The target is an Smr domain-containing protein from Bacillota. Its binding site consists mostly of loops, with a short helical stretch, and mixes aromatic and charged side chains. The binder is a nanobody of 112 residues, numbered sequentially along the chain rather than by an antibody scheme. All structures and binding outcomes here are computed, not measured.

Target sequence: MRLINIEHGYPKVEEAIKKLKFELSTLRRIGVREVKVIHGYGSSGTGGSIRQAAHRYLSEQQRIGRIKNFCAGESFGPFEAAGRKMLELSPGLRKDPDWGRQNDGITIVLLR

Starting nanobody: EVQLVESGGGLVQAGGSLRLSCVASGILDYNTDNAWYRQPPGNERDWVATIRGDRTAYADSVKGRFTVSRDNAKNTLYLQMNSLEPEDTATYYCWDAKNRIWGQGTLVTVSS

Modelled complex:
């Protein structure tokens, strides 16, 4: 699984999403299927805006068919329908260290 | 600060049983996840089982053999392991999702 860190350096939301767009497009072209986006949730209040903007972007990408699915880290576990759907689409995700951890600082993305 | 301490690991023959304990120095929250993970030698940490309230979930490799439980009065998480096989050999870690902390681990070795 490849990592995209869009929180590093505490960028403005626009800069974080620009990085996300660029890196997802690059990874998709080289055939990467499973991506973990690190966006934080911010005890200082900065990570929440980036997380929300990332989820809006990913929702749009799913709607237009560029990504297969995504799952917020807090839902990436056995008790959430969203997490179970991710395992149906990519069973290897169960091996990820964040499975079952309720880590709201990350989001799992399945690229088409 | 909350700390988790695992115990009950050791050497056991294939087909045998062990009961692992994870004692928390603080209160384990009934409404959040507590979990067991294991790290086989030379491999990454794998999810084993999770408990939230009365709900439990298990990795396919341990279903029917392992049982996770929690004693809220003792702030203790348990893993009952039956019908052990050599592939269950690993360091077992408990996880508390609310405080985002790991225990130090307890080694389980299953001999053939």
């Amino acid at each position: 699984m490849r990592l995209i860190n869009i929180e590093h350096g505490y960028p403005k939301v626009e800069e974080a999403i620009k990085k996300l767009k660029f890196e997802l497009s690059t990874l998709r072209r080289i055939g990467v299927r499973e991506v973990k986006v690190i966006h934080g949730y911010g005890s200082s209040g900065t990570g929440g805006s980036i997380r929300q903007a990332a989820h809006r972007y990913l929702s749009e990408q799913q709607r237009i068919g560029r990504i297969k699915n995504f799952c917020a880290g807090e839902s990436f576990g056995p008790f959430e329908a969203a997490g179970r759907k991710m395992l149906e689409l990519s069973p290897g995700l169960r091996k990820d260290p964040d499975w079952g951890r309720q880590n709201d600082g990350i989001t799992i993305v399945l690229l088409r | 600060e909350v700390q988790l301490v695992e115990s009950g690991g050791g050497l056991v023959q294939a087909g045998g049983s062990l009961r692992l304990s994870c004692v928390a120095s603080g209160i384990l929250d009934y409404n959040t996840d507590n979990a067991w993970y294991r790290q086989p030698p030379g491999n990454e940490r794998d999810w084993v089982a999770t408990i939230r309230g009365d709900r439990t979930a298990y990795a396919d490799s341990v279903k029917g053999r392992f049982t996770v439980s929690r004693d809220n009065a003792k702030n203790t998480l348990y893993l009952q392991m039956n019908s052990l096989e050599p592939e269950d050999t690993a360091t077992y870690y408990c996880w508390d999702a609310k405080n985002r902390i790991w225990g130090q681990g307890t080694l389980v070795t299953v001999s053939s």

In the starting model, the binder's CDR2 lies against target Pro78 and Phe79, CDR1 meets Phe79 and Gln102, and CDR3 reaches Tyr41, Arg101, Gln102 and Asp104. Framework residues also take part, notably along target Arg94 to Arg101. Each trial edits the best design so far and is compared with it.

## Trial 1: R100K

Binder Arg100, in CDR3, rests against target Tyr41, hydrogen-bonds to it and forms a salt bridge with Asp104. Our model estimates that R100K boosts binding, and the edit is kept. Lys100 hydrogen-bonds to the backbone of target Gln102, and subsequent models of this design show it paired with Asp104. Lysine retains the positive charge, and its smaller tip may fit this loop more easily.

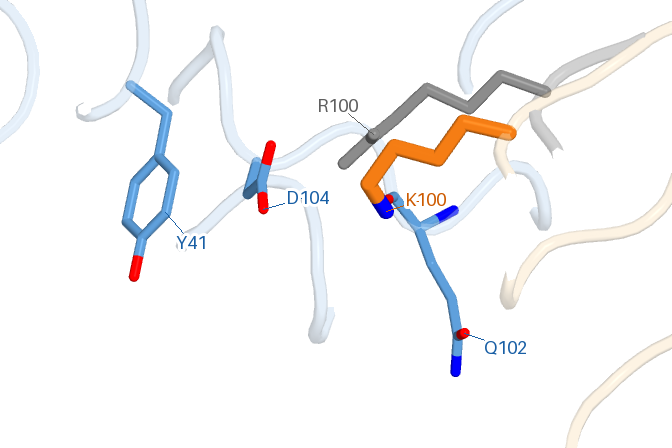
R100K near target Tyr41, Gln102 and Asp104, with the old side chain gray, the new one orange and target residues blue. Dashes in these pictures mark polar contacts in a single prediction; the discussion ignores those that don't recur across predictions.

## Trial 2: D33L

Binder Asp33, in CDR1, now contacts target Gln102. On the predicted evidence, D33L is a gain for binding, and it is carried forward. Leu33 reaches both Phe79 and Gln102, although binder Glu44 loses contact with target Pro97. A nonpolar side chain probably tolerates burial here better than a carboxylate, which must shed water.

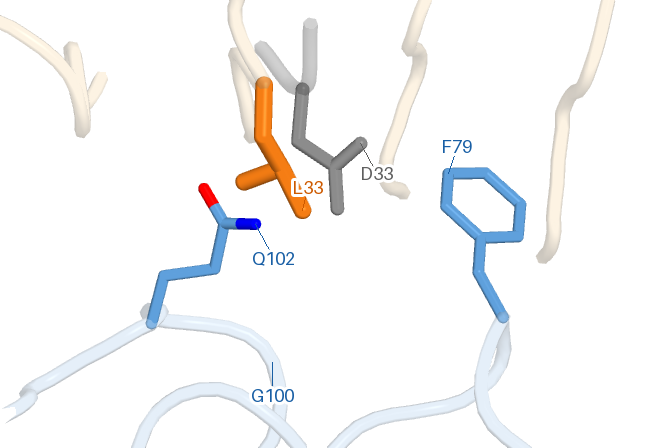
D33L beside target Phe79, Gly100 and Gln102.

## Trial 3: K100M

Binder Lys100 forms a salt bridge with target Asp104. By the model's reckoning, the K100M variant is a far weaker binder than the best design so far. It cannot be placed reliably on the target. Methionine is similar in length but uncharged, which suggests that the charge matters.

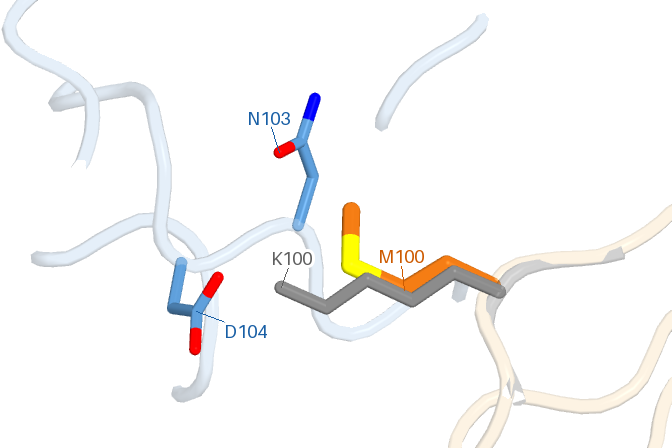
K100M laid onto the earlier design's pose, near target Asn103 and Asp104.

## Trial 4: T50S, R52Y and A57M

These CDR2 positions all contact target Phe79; binder Arg52 also pairs with Glu80, and Ala57 touches Pro78. Relative to the best design so far, predicted binding deteriorates sharply. No dependable complex emerges. Losing the salt bridge, trimming Thr50 or crowding position 57 could each contribute, but their effects cannot be separated.

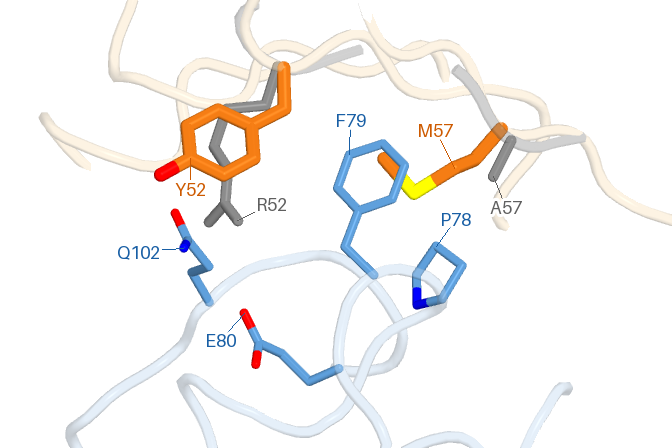
R52Y and A57M laid onto the earlier design's pose, near target Pro78, Phe79, Glu80 and Gln102.

## Trial 5: A59S

Binder Ala59, in CDR2, only grazes target Arg94. Our model estimates that A59S leaves binding essentially unchanged, and alanine stays. Ser59 makes the same marginal contact, so its hydroxyl apparently has little to offer at this edge of the interface.

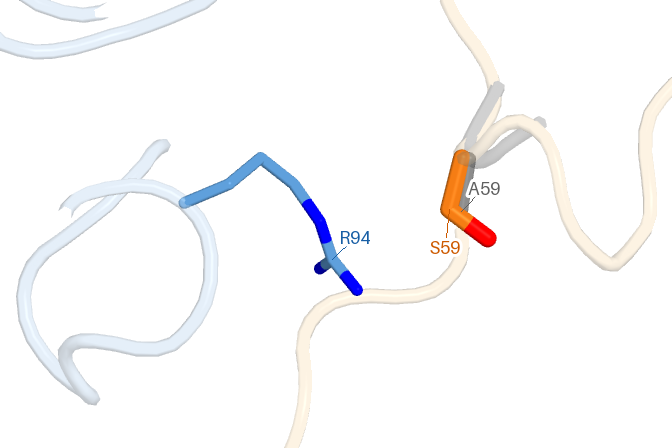
A59S near target Arg94.

## Trial 6: L33M

Binder Leu33 sits against target Phe79 and Gln102. In the prediction, L33M is a large loss for binding. Met33 keeps the Gln102 contact but not the one with Phe79. Both side chains are nonpolar, so leucine's compact, branched shape may matter as well as its hydrophobicity.

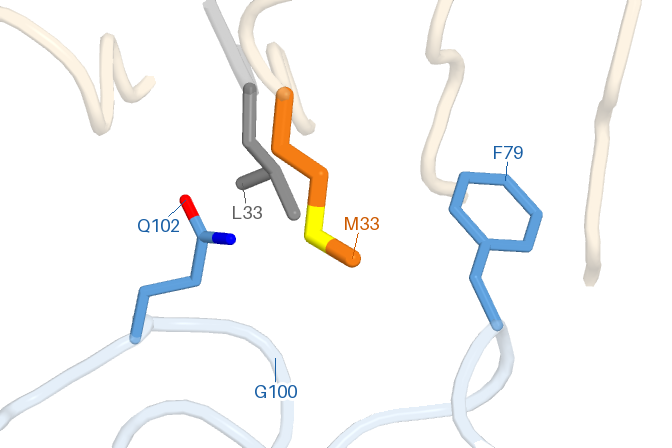
L33M beside target Phe79, Gly100 and Gln102.

## Trial 7: A57V

Binder Ala57 lies against target Pro78 and Phe79. By the model's reckoning, the A57V variant binds much more weakly than the best design so far. Val57 touches the same residues, so the contacts alone do not explain the drop. Its extra branching may crowd a space suited to a methyl group.

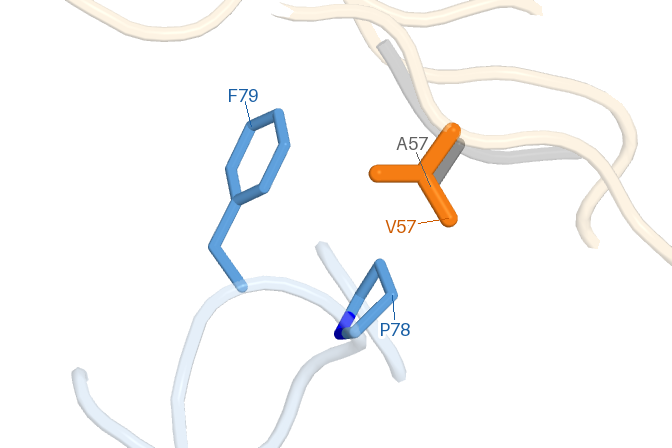
A57V against target Pro78 and Phe79.

## Trial 8: A35N

Binder Ala35, in CDR1, makes only faint contact with target Gly100. With A35N, computed binding falls steeply relative to the best design so far. Asn35 hydrogen-bonds to the Gly100 backbone, but binder Leu33 loses contact with target Gln102. The larger amide may gain its bond by displacing the target loop from neighbouring binder residues.

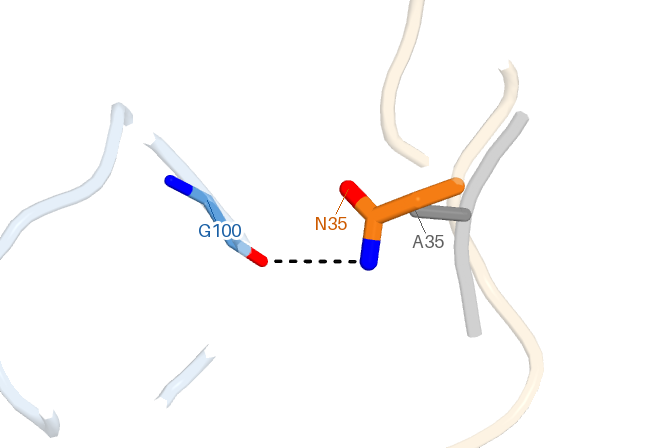
A35N near target Gly100.

## Trial 9: L33H

This edit again replaces binder Leu33, next to target Phe79 and Gln102. Our model estimates that L33H greatly diminishes binding. His33 preserves both contacts and adds a hydrogen bond to Gln102, so the contacts do not account for the result. A rigid, polar ring may be harder to accommodate than leucine.

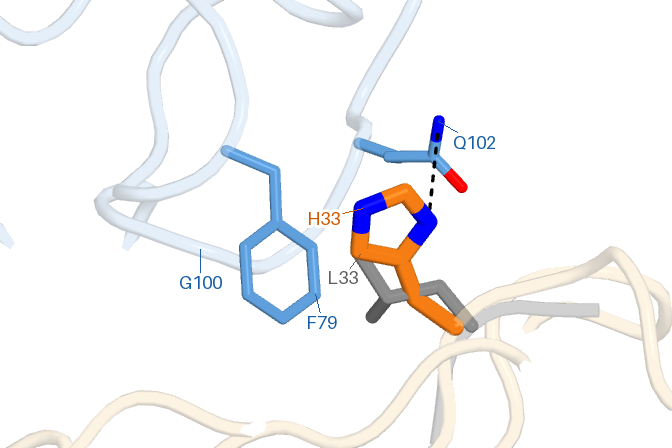
L33H beside target Phe79, Gly100 and Gln102.

## Trial 10: L33S

Serine takes the place of the binder leucine that touches target Phe79 and Gln102. As modelled, L33S is a loss for binding. Ser33 hydrogen-bonds to Gln102 through both backbone and side chain but leaves Phe79. Elsewhere, binder Asp60 gains a salt bridge with target Arg94, while binder Tyr37 loses its bond to the Gly100 backbone. The new polar contacts seem not to make up for the lost packing.

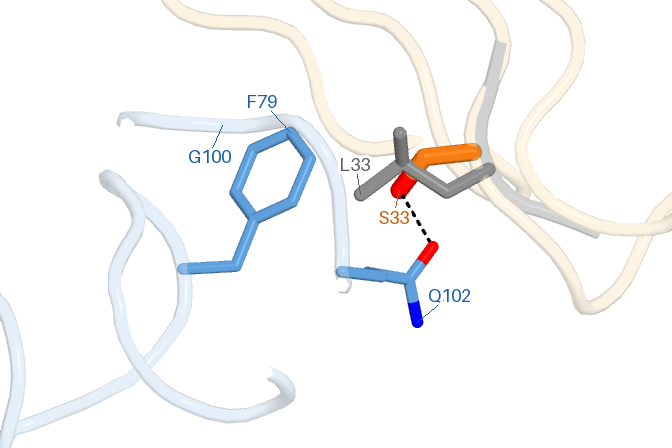
L33S beside target Phe79, Gly100 and Gln102.

## Trial 11: A57I

The methyl group of binder Ala57 meets target Pro78 and Phe79. By the model's reckoning, the A57I variant is a far weaker binder than the best design so far. Its position on the target is uncertain. Together with the valine result, this suggests little room for branched bulk here, even against a nonpolar surface.

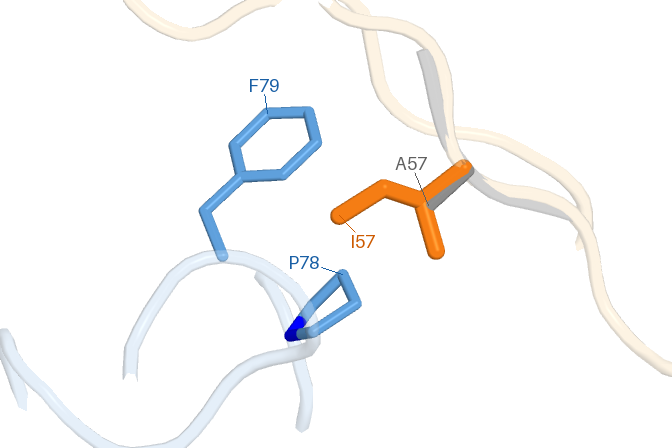
A57I laid onto the earlier design's pose, beside target Pro78 and Phe79.

## Trial 12: A97S

Binder Ala97, in CDR3, rests on target Gln102. With A97S, predicted binding remains about the same, and the edit is not adopted. Ser97 hydrogen-bonds to Gln102, while binder Leu33 gains contact with target Arg101 and binder Lys100 with target Tyr41. The new bond may merely replace one made with water.

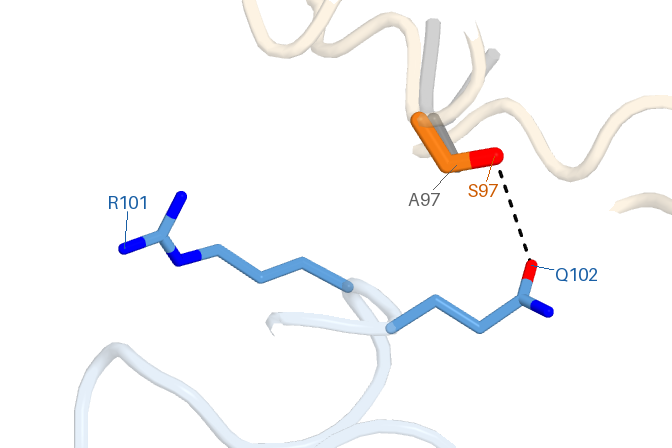
A97S near target Arg101 and Gln102.

## Trial 13: L33N, T50I and R52L

Binder Leu33, Thr50 and Arg52 all touch target Phe79; Leu33 also meets Gln102, and Arg52 pairs with Glu80. Our model estimates that the combined edits sharply diminish binding. Asn33 adds hydrogen bonds involving Gly100 and Gln102, Ile50 extends to Pro78, and Leu52 keeps Phe79 but forfeits the salt bridge.

The framework contacts shift too. Binder Trp47 and Asp60 gain polar contacts with target Arg94, but Trp47 leaves Pro78, and binder Tyr37 loses its bonds to the Gly100 and Arg101 backbone. These losses may outweigh the gains, though no single edit can be blamed.

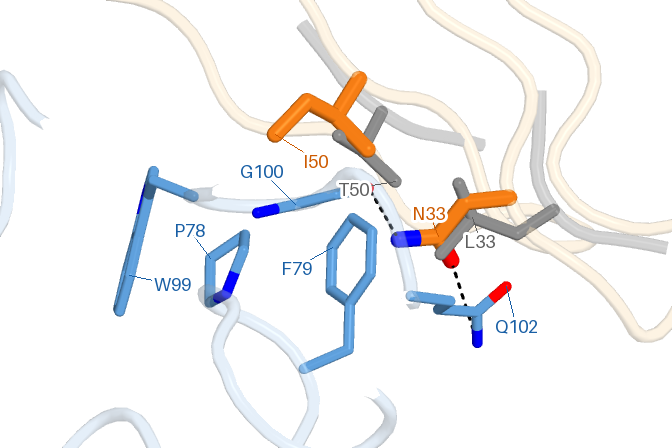
L33N and T50I near target Pro78, Phe79, Trp99, Gly100 and Gln102.

## Trial 14: K100H

Binder Lys100 supplies the positive partner for target Asp104. According to the calculation, K100H is a major loss for binding. The model finds no trustworthy arrangement for the complex. Histidine is shorter and mostly neutral at physiological pH, so, like methionine, it probably cannot sustain the salt bridge.

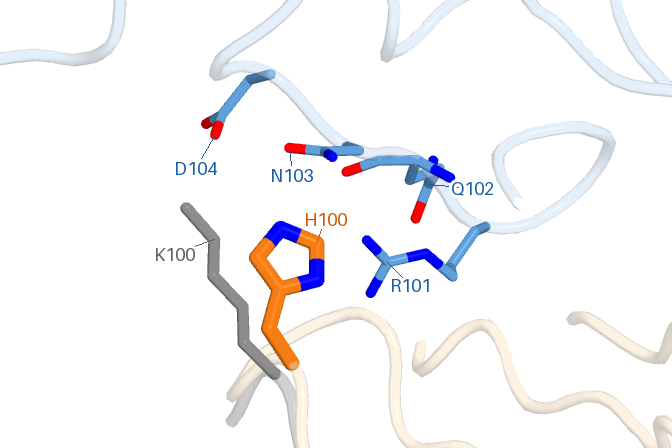
K100H laid onto the earlier design's pose, near target Arg101, Gln102, Asn103 and Asp104.

## Trial 15: L33G

This edit removes the binder side chain that contacts target Phe79 and Gln102. By the model's reckoning, the L33G variant is a weaker binder than the best design so far. Gly33 only brushes Gln102. Glycine and serine cost less than methionine and histidine, which suggests that underfilling this space is less harmful than filling it with the wrong shape.

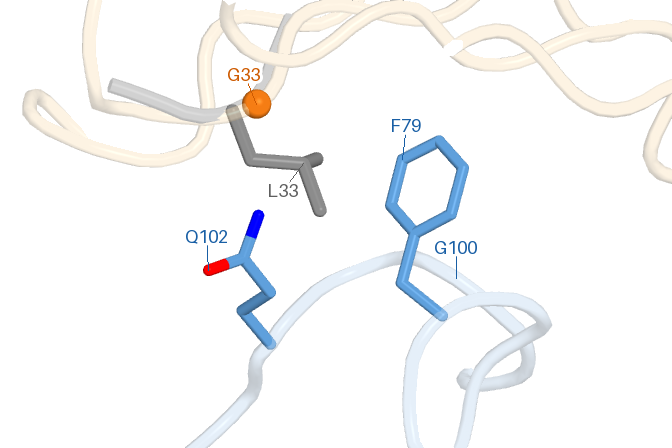
L33G beside target Phe79, Gly100 and Gln102.

## Trial 16: D29Y, N31D and T56I

Binder Asp29 and Asn31, in CDR1, make no lasting contact with the target, and Thr56, in CDR2, only skims target Phe79. Relative to the best design so far, predicted binding improves, and all three edits are kept. Tyr29 and Asp31 remain out of steady contact, and Ile56 still only skims Phe79. Binder Leu33 gains contact with target Arg101, and binder Lys100 with target Tyr41, but the same gains accompanied A97S without benefit. An indirect effect on loop shape is possible; the contacts do not explain the improvement, and no one edit can be credited.

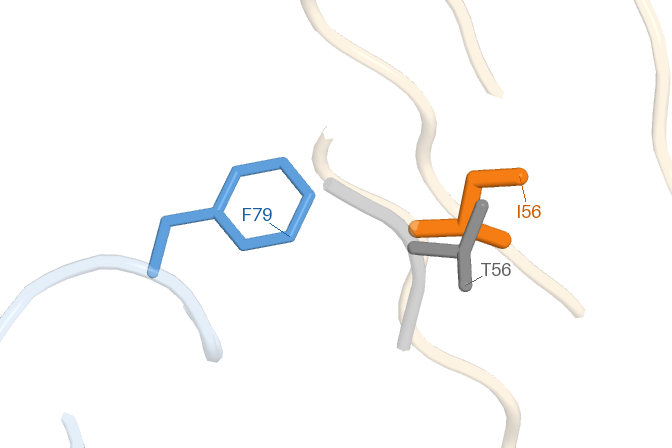
T56I near target Phe79.

## Overall best design

The best design carries D29Y, N31D, D33L, T56I and R100K. It is predicted to bind far better than the start, and its interface is modelled with confidence.

Final nanobody: EVQLVESGGGLVQAGGSLRLSCVASGILYYDTLNAWYRQPPGNERDWVATIRGDRIAYADSVKGRFTVSRDNAKNTLYLQMNSLEPEDTATYYCWDAKNKIWGQGTLVTVSS

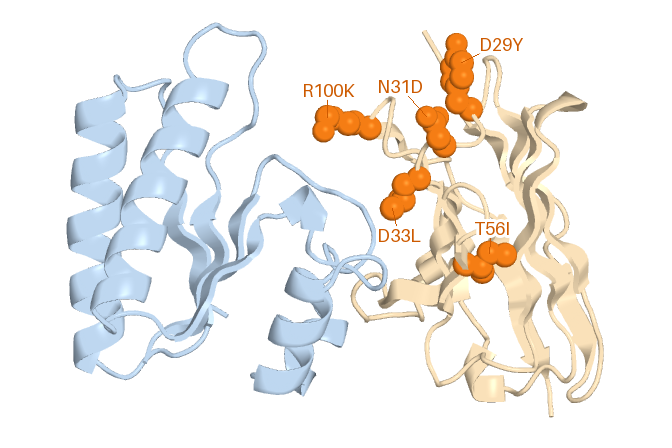
The final complex, with the target pale blue, the binder pale orange and side chains that differ from the start as orange spheres.

## What the target wants

The predictions favor a long, positively charged side chain at binder position 100, facing target Asp104 and Tyr41, with lysine ahead of arginine. At position 33 they favor leucine, which in the final model lies against target Arg101 and Gln102 rather than Phe79. Alanine is preferred at 57, against Pro78 and Phe79, and at 35, beside Gly100. Binder Thr50, Arg52 and Arg55 also cover Phe79, with Arg52 paired to Glu80, although none was tested alone.

The rest of the modelled interface comes from residues that were never edited. Binder Tyr37 hydrogen-bonds to the target backbone from Trp99 to Arg101 and joins binder Trp95 and Trp102 around Arg101. Binder Trp47 meets target Pro78 and Trp99, Glu44 touches Pro97, and Asp46 pairs with Arg94 and Lys95.

The predictions disfavor losing the charge at 100, adding branched bulk at 57 and replacing Leu33, while serine at 59 or 97 is about neutral. They also caution against judging an edit by added hydrogen bonds, since those gained at positions 33, 35 and 97 bring no predicted improvement.